Student: The target is the bacterial dihydrolipoyllysine-residue acetyltransferase component of the pyruvate dehydrogenase complex.

Target sequence: MATTDVIMPQLGFDMEEGTIQRWLKQEGDHVERGEALAEVETEKVTLQVESYSTGTLTKIIKGEGETVPVGEKIGEIDEE

Starting antibody Fv: VH: EVQLQQSGPELVKPGASVKVSCKASGYSFFAYGTYWVKQNHGESLEWIAYIIPMPTKAFYNQKFQGKATVTLDKSSSTAFMHLNSLTSEDSAVYYCARTQGKSGFWGQGTLVTVSA VL: QAVVTQESALTTSPGETVTLTCRSSTGSVAESMTVNWVQEKPDHLFSGLIGVKNRRYPGVPARFSGSLTGDKAVLTITGAQTEDEAIYFCALSRLFHRVFGGGTKLTVL

Predicted starting complex, target first:
């Protein structure tokens, strides 16, 4: 069992940070690779952050309303 | 410290396809997108495509839709650009580059020569 | 799609201040656009100079600075050096798309 970081991704050329509008999953939820985990708002658009791996979302580190720089950790997934 | 290393030069015949690779070194592969640029005869630059890793999604310059396909192999931190149905107009140097972050690194370029 | 225009060539001397400009066909650099400056040195050596919000990339000499003036983006080289002889491209970006200017060949004599 391996732990994978959920990272705030760059979703456009000019994105430096995103604000978490909501989490679509809760701690303890099973998630599939490609499944939407959270909605993130930038200055221009709202986009979805998807899981890179299949497993359990064990931690939500950055909550709703927080603004997070690209490349920073926002959660953890324990991989199957 | 991102480093982008591209595959070597290609000499191919008209009608063939090529696949250019761009291997990224560094933790940030999953946070940042990769874009591709064509340089015609050492002059103008044309943006071809931009691919982000999470979600994996590609965006194309309309001029290259149908010509280019970009993909990622996340396990090897490698981006790919596939060019199909090559003609002499596709002969150029092709670059990968990262989008905004803490680096302005470009790959070293891949020369593609289409010769009958 | 916008056409991005740059001076085709400029000549300066070591120690001089030179400005390179970058204009959009829409008449101004739009508020949602990002400007990047890229340097091409001989033998296809590309490196980024200036990124989002006119920030220099790490390792770029302080003599390079970027600015925005309503209708254009400007790259200024304060105290040009012979090693600055290169082609300079600006790129205008919005979200997922990017358009390059034609490039300015800077000669330092």
């Amino acid at each position: 069992m391996a732990t994978t970081d959920v990272i705030m991704p760059q979703l456009g050329f000019d994105m430096e940070e995103g604000t978490i509008q909501r989490w679509l999953k809760q701690e303890g939820d099973h998630v599939e690779r490609g499944e939407a985990l959270a909605e993130v708002e930038t200055e221009k658009v709202t986009l979805q952050v998807e899981s890179y791996s299949t497993g359990t979302l064990t931690k939500i580190i950055k909550g709703e309303g927080e603004t997070v720089p690209v490349g920073e950790k926002i959660g953890e997934i324990d991989e199957e | 410290e991102v480093q982008l290393q591209q595959s070597g030069p290609e000499l191919v015949k008209p009608g063939a396809s090529v696949k250019v690779s761009c291997k990224a070194s560094g933790y940030s592969f999953f946070a940042y997108g990769t874009y591709w640029v064509k340089q015609n005869h050492g002059e103008s630059l044309e943006w071809i495509a931009y691919i982000i890793p999470m979600p994996t999604k590609a965006f194309y310059n309309q001029k290259f839709q149908g010509k280019a396909t970009v993909t990622l192999d996340k396990s090897s931190s490698t981006a790919f650009m596939h060019l199909n149905s090559l003609t002499s107009e596709d002969s150029a140097v092709y670059y990968c580059a990262r989008t905004q972050g803490k680096s302005g690194f470009w790959g070293q370029g891949t020369l593609v020569t289409v010769s009958a | 799609q916008a056409v991005v225009t740059q001076e085709s060539a400029l000549t300066t001397s070591p120690g001089e201040t030179v400005t390179l400009t970058c204009r959009s066909s829409t008449g101004s650099v739009a508020e949602s656009m990002t400007v990047n400056w890229v340097q091409e040195k001989p033998d296809h050596l590309f490196s980024g100079l200036i990124g989002v919000k006119n920030r220099r990339y790490p390792g770029v000499p302080a003599r390079f600075s970027g600015s925005l003036t309503g209708d254009k983006a400007v790259l200024t080289i304060t105290g040009a050096q012979t090693e600055d002889e290169a082609i300079y491209f600006c790129a205008l970006s919005r979200l997922f798309h990017r358009v390059f200017g034609g490039g300015t060949k800077l000669t330092v004599l």

All structures and mutation effects here are inferred by computation, not measured.

The first trial is VH T99N, numbering sequentially along each chain. Thr99, in CDR-H3, hydrogen-bonds to target Gln10 and touches Phe13. If the parent sequence acquires it, which way would predicted binding move?

Tutor: Probably nowhere. VH Asn99 loses the Phe13 contact but bonds to Gln10 through its backbone, which may compensate. The parent sequence stays.

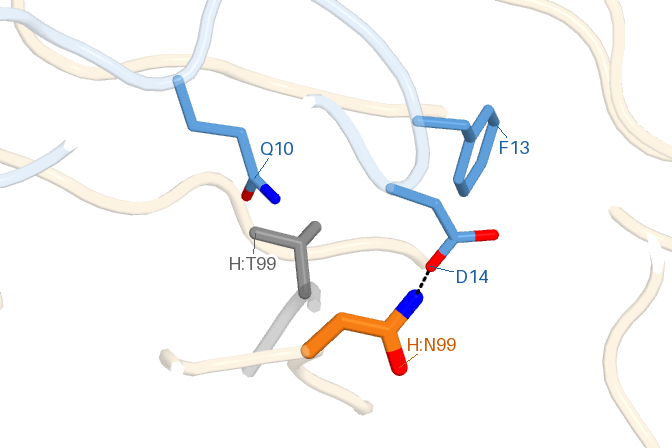
VH T99N near target Gln10, Phe13 and Asp14, with the old side chain gray, the new one orange and target residues blue. Here and below, any dashes link polar atoms that lie close in one sampled model; some don't hold up in repeat predictions, and the text doesn't count them.

Student: VL Arg94, in CDR-L3, has no steady target contact. Is R94T predicted to be better, worse or the same?

Tutor: Better, and it is kept. VL Thr94 only grazes target Phe13, but neighboring VL Leu95 gains contacts with target Gly12, Thr42 and Glu43. A shorter, branched side chain may help the loop settle.

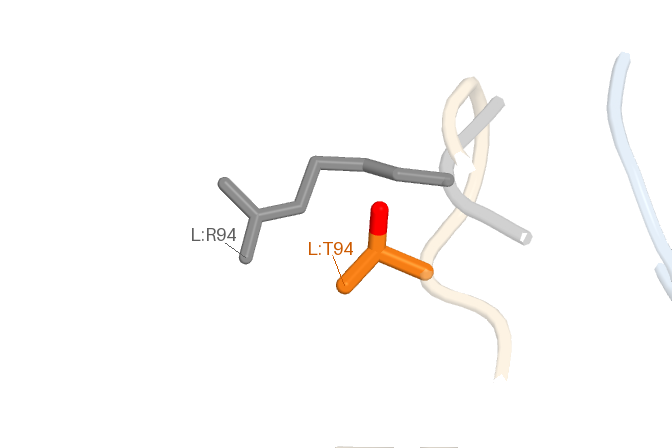
VL R94T, with no target residue close enough to draw.

Student: Next is VH G33Q/Y50F with VL N36H. Gly33 brushes target Gln10, Tyr50 lies against Gly12 and Phe13 and bonds to the Gly12 backbone, and Asn36 bonds to Asp14. Is predicted binding worse?

Tutor: Yes, worse, so all are dropped. VH Gln33 bonds to target Gln10 and Gly12, VH Phe50 loses its hydrogen bond, and VL His36 still bonds to Asp14. Larger residues may crowd this target loop, but no single mutation can be blamed.

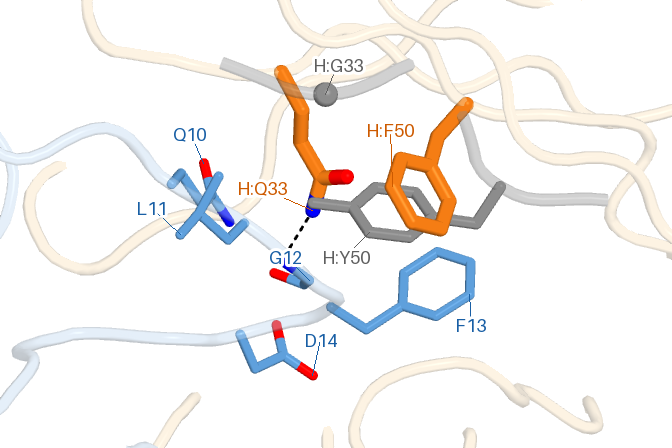
VH G33Q/Y50F beside the target loop from Gln10 to Asp14.

Student: Take VH Q100T with VL H97T/R98A. Gln100 contacts target Gln10, His97 skims Phe13, and Arg98 touches Phe13 and forms a salt bridge with Asp14. Where would predicted binding go?

Tutor: Downward, most likely, so the parent sequence stands. Both threonines make only faint contact, and VL Ala98 still meets target Phe13 but cannot pair with Asp14. That lost charge is a plausible cause, though it isn't isolated.

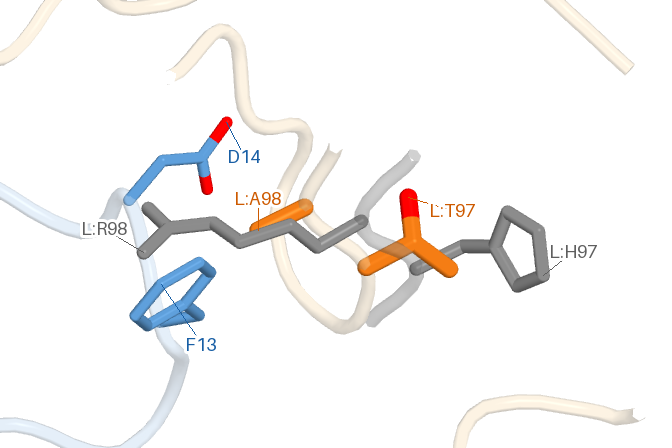
VL H97T/R98A near target Phe13 and Asp14.

Student: How is VH Y35W/P55F with VL S93N predicted to compare? Tyr35 rests against target Phe13, Pro55 against Glu50, and Ser93 lightly touches Phe13 and Asp14.

Tutor: Worse, and it is discarded. VH Trp35 and VL Asn93 contact target Phe13, and VH Phe55 reaches Leu11 as well as Glu50. However, VH Tyr50 loses Phe13, and VL Leu95 loses Thr42 and Glu43. The added bulk may displace these neighbors.

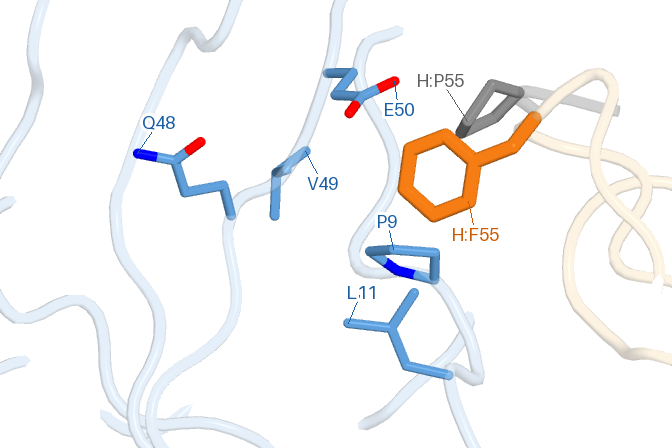
VH P55F near target Leu11 and Glu50, with the old binder overlaid on the new pose.

Student: VL Leu95 contacts target Gly12, Thr42, Glu43 and Val45, with a backbone-to-backbone hydrogen bond to Phe13. Is L95F expected to bind worse?

Tutor: No, better, and it joins the parent sequence. VL Phe95 keeps the backbone bond and, while leaving target Glu43, adds Leu11, Met15 and Lys44. The broad ring probably covers this partly hydrophobic patch more fully.

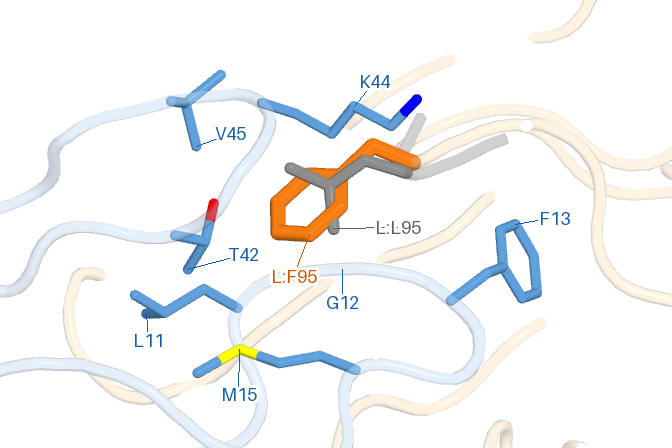
VL L95F among target Leu11, Gly12, Phe13, Met15, Thr42, Lys44 and Val45.

Student: VL Ser93 now sits against target Phe13. With S93K, which way would predicted binding move?

Tutor: Sharply downward, so serine stays. VL Lys93 contacts target Asp14 instead, and VL Thr34 loses its hydrogen bond to that aspartate. A long, charged side chain seems to disrupt the existing arrangement.

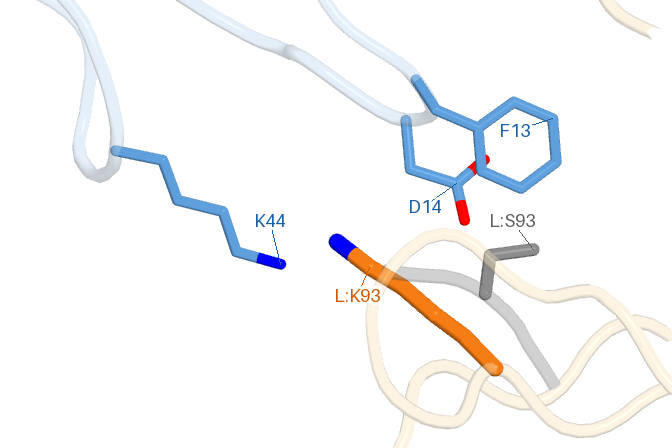
VL S93K near target Phe13, Asp14 and Lys44.

Student: Is VH Y50L/G101A predicted to be better, worse or the same? Tyr50 touches target Gly12 and Phe13 and bonds to the Gly12 backbone, while Gly101 has no stable contact.

Tutor: Better, and both are carried forward. VH Leu50 keeps only target Phe13, VH Ala101 grazes Gln10, and VH Gln100 gains a backbone bond to Gln10. Other hydrogen bonds disappear, so the contacts don't clearly explain the gain or assign credit.

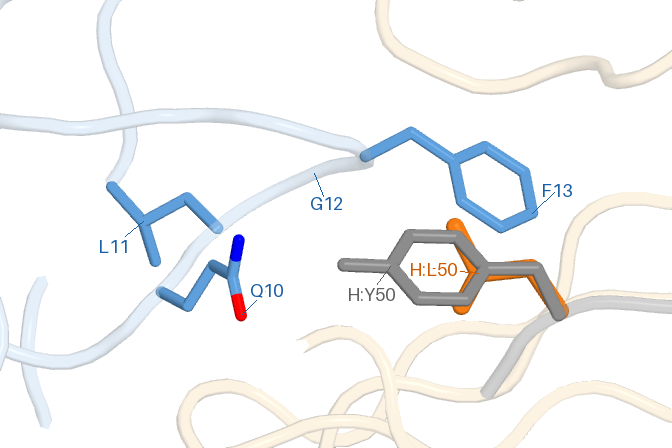
VH Y50L beside target Gln10, Leu11, Gly12 and Phe13.

Student: VL Phe95 spans the target patch around Leu11, Met15 and Val45 and bonds to the Phe13 backbone. Does F95Q bind worse in the predictions?

Tutor: Yes, far worse, so phenylalanine stays. VL Gln95 merely brushes target Phe13, losing both the patch and the backbone bond. A flexible polar side chain apparently cannot anchor the loop as the ring does.

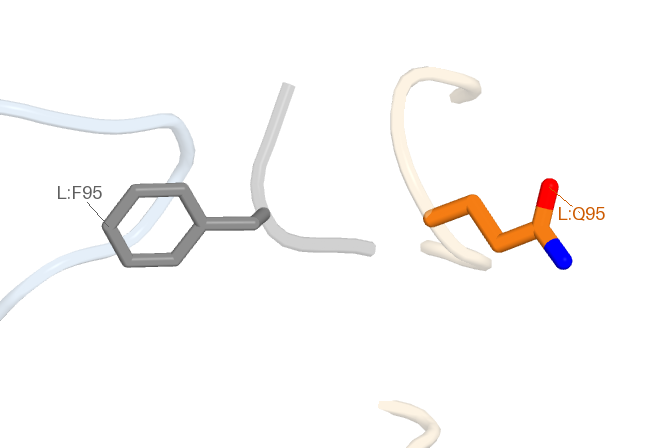
VL F95Q, with the old binder overlaid on the new pose and no target residue close enough to draw.

Student: Suppose VL F95Q, replacing that same ring, comes with VH A31V. Ala31 touches target Ile7 and shares a backbone hydrogen bond with Gln10. Where would predicted binding go?

Tutor: Downward, so neither is kept. VH Val31 preserves alanine's contacts, while VL Gln95 only skims target Phe13 and Lys44. The missing ring probably drives the loss, though the contacts don't explain why it is milder here.

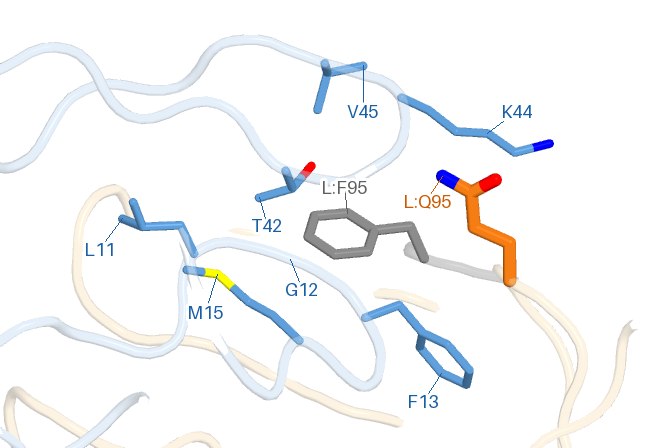
VL F95Q near target Leu11, Phe13, Met15, Lys44 and Val45.

Student: VH Met54, in CDR-H2, lies along target Glu50, Ser51 and Tyr52. How does M54L compare in the predictions?

Tutor: About the same, leaving the parent sequence unchanged. VH Leu54 retains target Glu50 and Tyr52, so either hydrophobic side chain seems adequate.

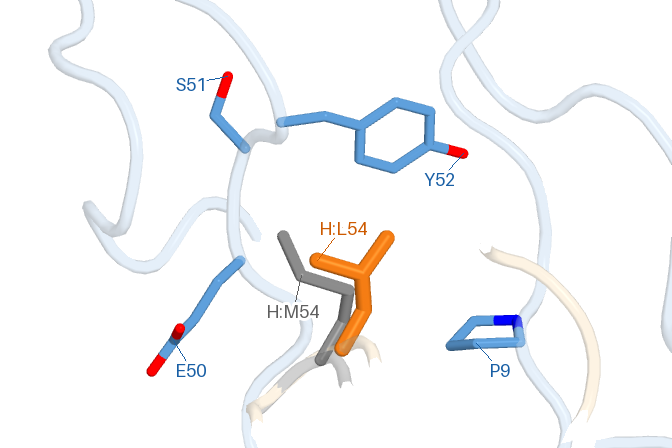
VH M54L near target Pro9, Glu50, Ser51 and Tyr52.

Student: Now take VH G33A/M54L/Q100T. Gly33 grazes target Gln10, Met54 lies along Glu50 to Tyr52, and Gln100 bonds to Gln10 through its backbone. Is predicted binding worse?

Tutor: No, better, and all are kept. VH Ala33 nestles against target Gln10 and makes a backbone bond to it, VH Leu54 shifts to Pro9, and VH Thr100 brushes Gln10 and Asp14. Since M54L alone was neutral, the gain probably needs another mutation, perhaps through alanine's close fit.

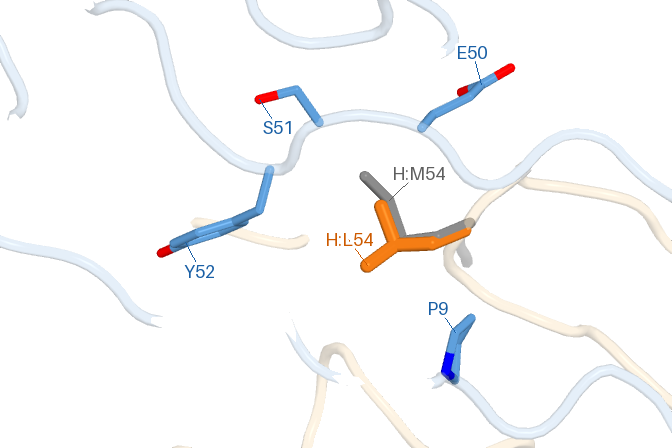
VH M54L near target Pro9, Glu50, Ser51 and Tyr52 in the combined variant.

Student: VH Ile52 touches target Leu11, and VL Arg98 touches Phe13 and pairs with Asp14. With VH I52L and VL R98A, which way would predicted binding move?

Tutor: Downward, so both are dropped. The contacts with target Leu11 and Phe13 survive, but Asp14 loses its salt bridge and its hydrogen bond from VL Asn36. Both variants lacking VL Arg98 decline, suggesting it matters, though it never changes alone.

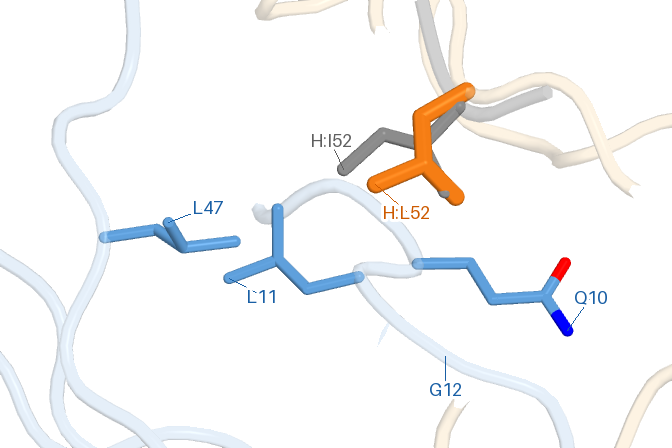
VH I52L near target Gln10, Leu11, Gly12 and Leu47.

Student: VL Ser93 still contacts target Phe13. On this parent sequence, is S93K predicted to be better, worse or the same?

Tutor: Far worse, and it is rejected. VL Lys93 touches target Phe13 and even forms a salt bridge with Asp14, but VL Thr34 loses its hold on that aspartate. The new charge pair apparently cannot repay what it displaces.

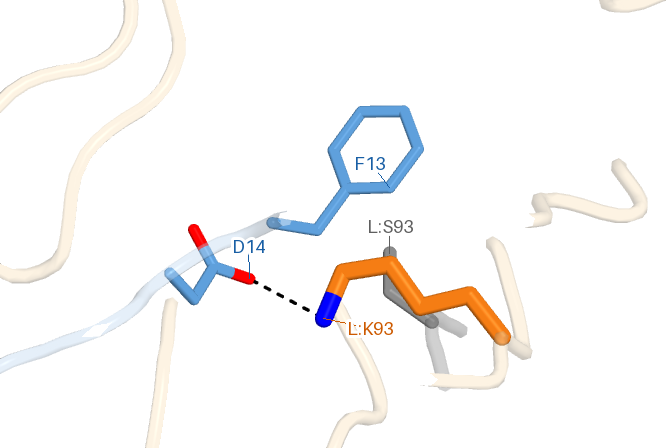
VL S93K beside target Phe13 and Asp14.

Student: VL S93K/F95Q replaces both the serine beside target Phe13 and the ring over Leu11, Met15 and Val45. Is it expected to bind worse?

Tutor: Yes, far worse, so the parent sequence stands. The pose shifts: VL Lys93 bonds to the backbone of target Asp14, VL Gln95 has no lasting contact, and VH Ala33 loses Gln10. Each mutation was harmful alone, and together they seem to unseat the antibody.

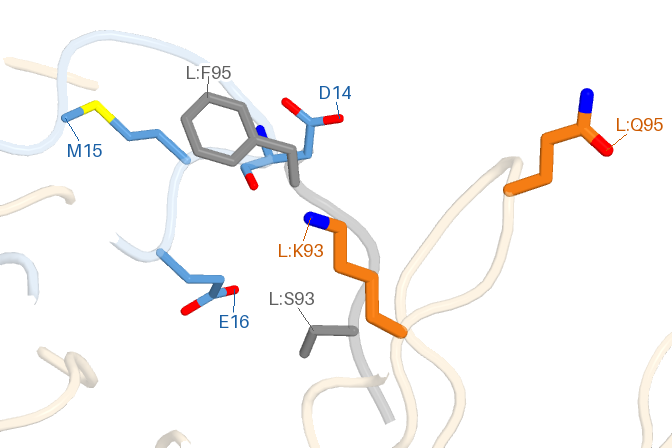
VL S93K/F95Q near target Asp14, Met15 and Glu16, with the old binder overlaid on the new pose.

Student: VH Phe30, in CDR-H1, leans on target Tyr52. Where would F30Y take predicted binding?

Tutor: Probably nowhere, and it isn't kept. VH Tyr30 makes the same contact, and its hydroxyl seems to add nothing.

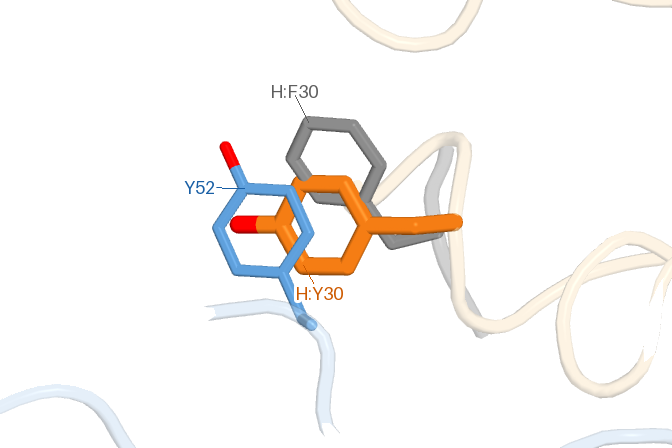
VH F30Y beside target Tyr52.

Student: VL Met33, in CDR-L1, has no steady contact with the target. How is M33Y predicted to compare?

Tutor: About the same, so methionine stays. VL Tyr33 doesn't engage the target either, which likely explains the indifference.

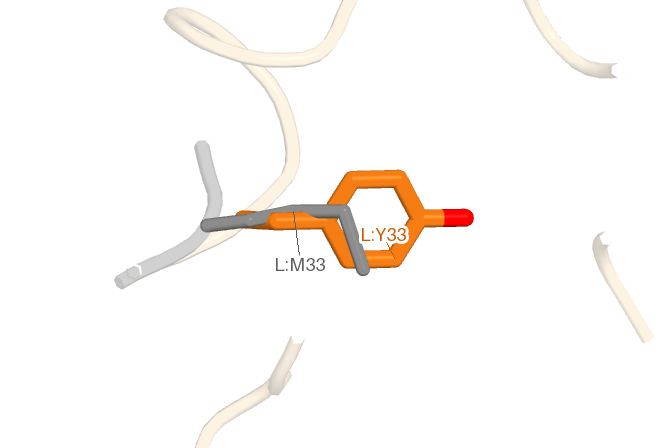
VL M33Y, with no target residue close enough to draw.

Student: VH Pro55 rests against target Glu50. Is P55R expected to bind worse?

Tutor: Yes, worse, so proline stays. VH Arg55 only skims target Leu11, Leu47 and Glu50, forming no salt bridge. Proline's compact, rigid ring may suit this loop better.

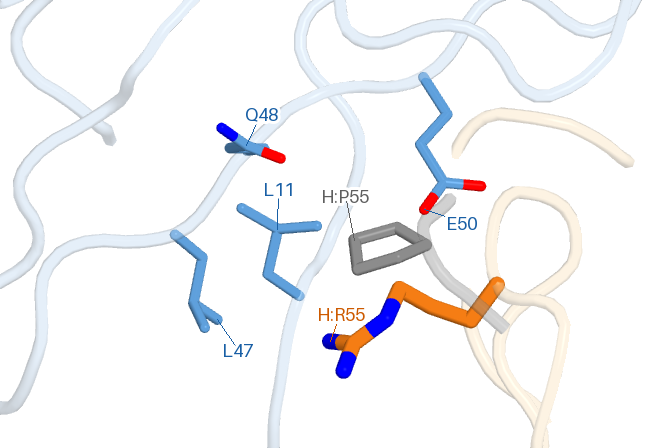
VH P55R near target Leu11, Leu47, Gln48 and Glu50.

Student: Which design is best overall?

Tutor: The one carrying VH G33A/Y50L/M54L/Q100T/G101A and VL R94T/L95F. It has a confidently modelled interface and is predicted to bind far better than the start.

Final sequence: VH: EVQLQQSGPELVKPGASVKVSCKASGYSFFAYATYWVKQNHGESLEWIALIIPLPTKAFYNQKFQGKATVTLDKSSSTAFMHLNSLTSEDSAVYYCARTTAKSGFWGQGTLVTVSA VL: QAVVTQESALTTSPGETVTLTCRSSTGSVAESMTVNWVQEKPDHLFSGLIGVKNRRYPGVPARFSGSLTGDKAVLTITGAQTEDEAIYFCALSTFFHRVFGGGTKLTVL

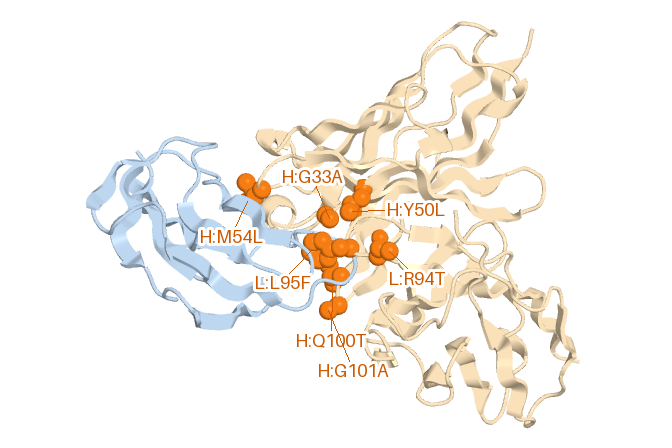
The final complex, with the target pale blue, the binder pale orange and side chains that differ from the start as orange spheres.

Student: What does this target want from a binder?

Tutor: The predictions favor a close fit around its loop from Gln10 to Glu16. Target Phe13 is surrounded by VH Tyr35, Trp47 and Leu50 and VL Ser93 and Arg98. Beside it, VL position 95 does best with phenylalanine, which covers target Leu11, Met15 and Val45 while its backbone bonds to Phe13.

Target Gln10 takes backbone hydrogen bonds from VH Ala31, Ala33 and Thr99. The acidic residues get polar and positive partners: VL Thr34, Asn36 and Arg98 for target Asp14, and VL Lys53 and Arg55 for Glu16. Threonine is favored over arginine at VL 94, while VH 30 accepts either aromatic tried and VH 54 either methionine or leucine.

The predictions argue against glutamine at VL 95, lysine at VL 93, arginine at VH 55 and, less certainly, removing VL Arg98. A nearby acidic residue is not reason enough to add a positive charge.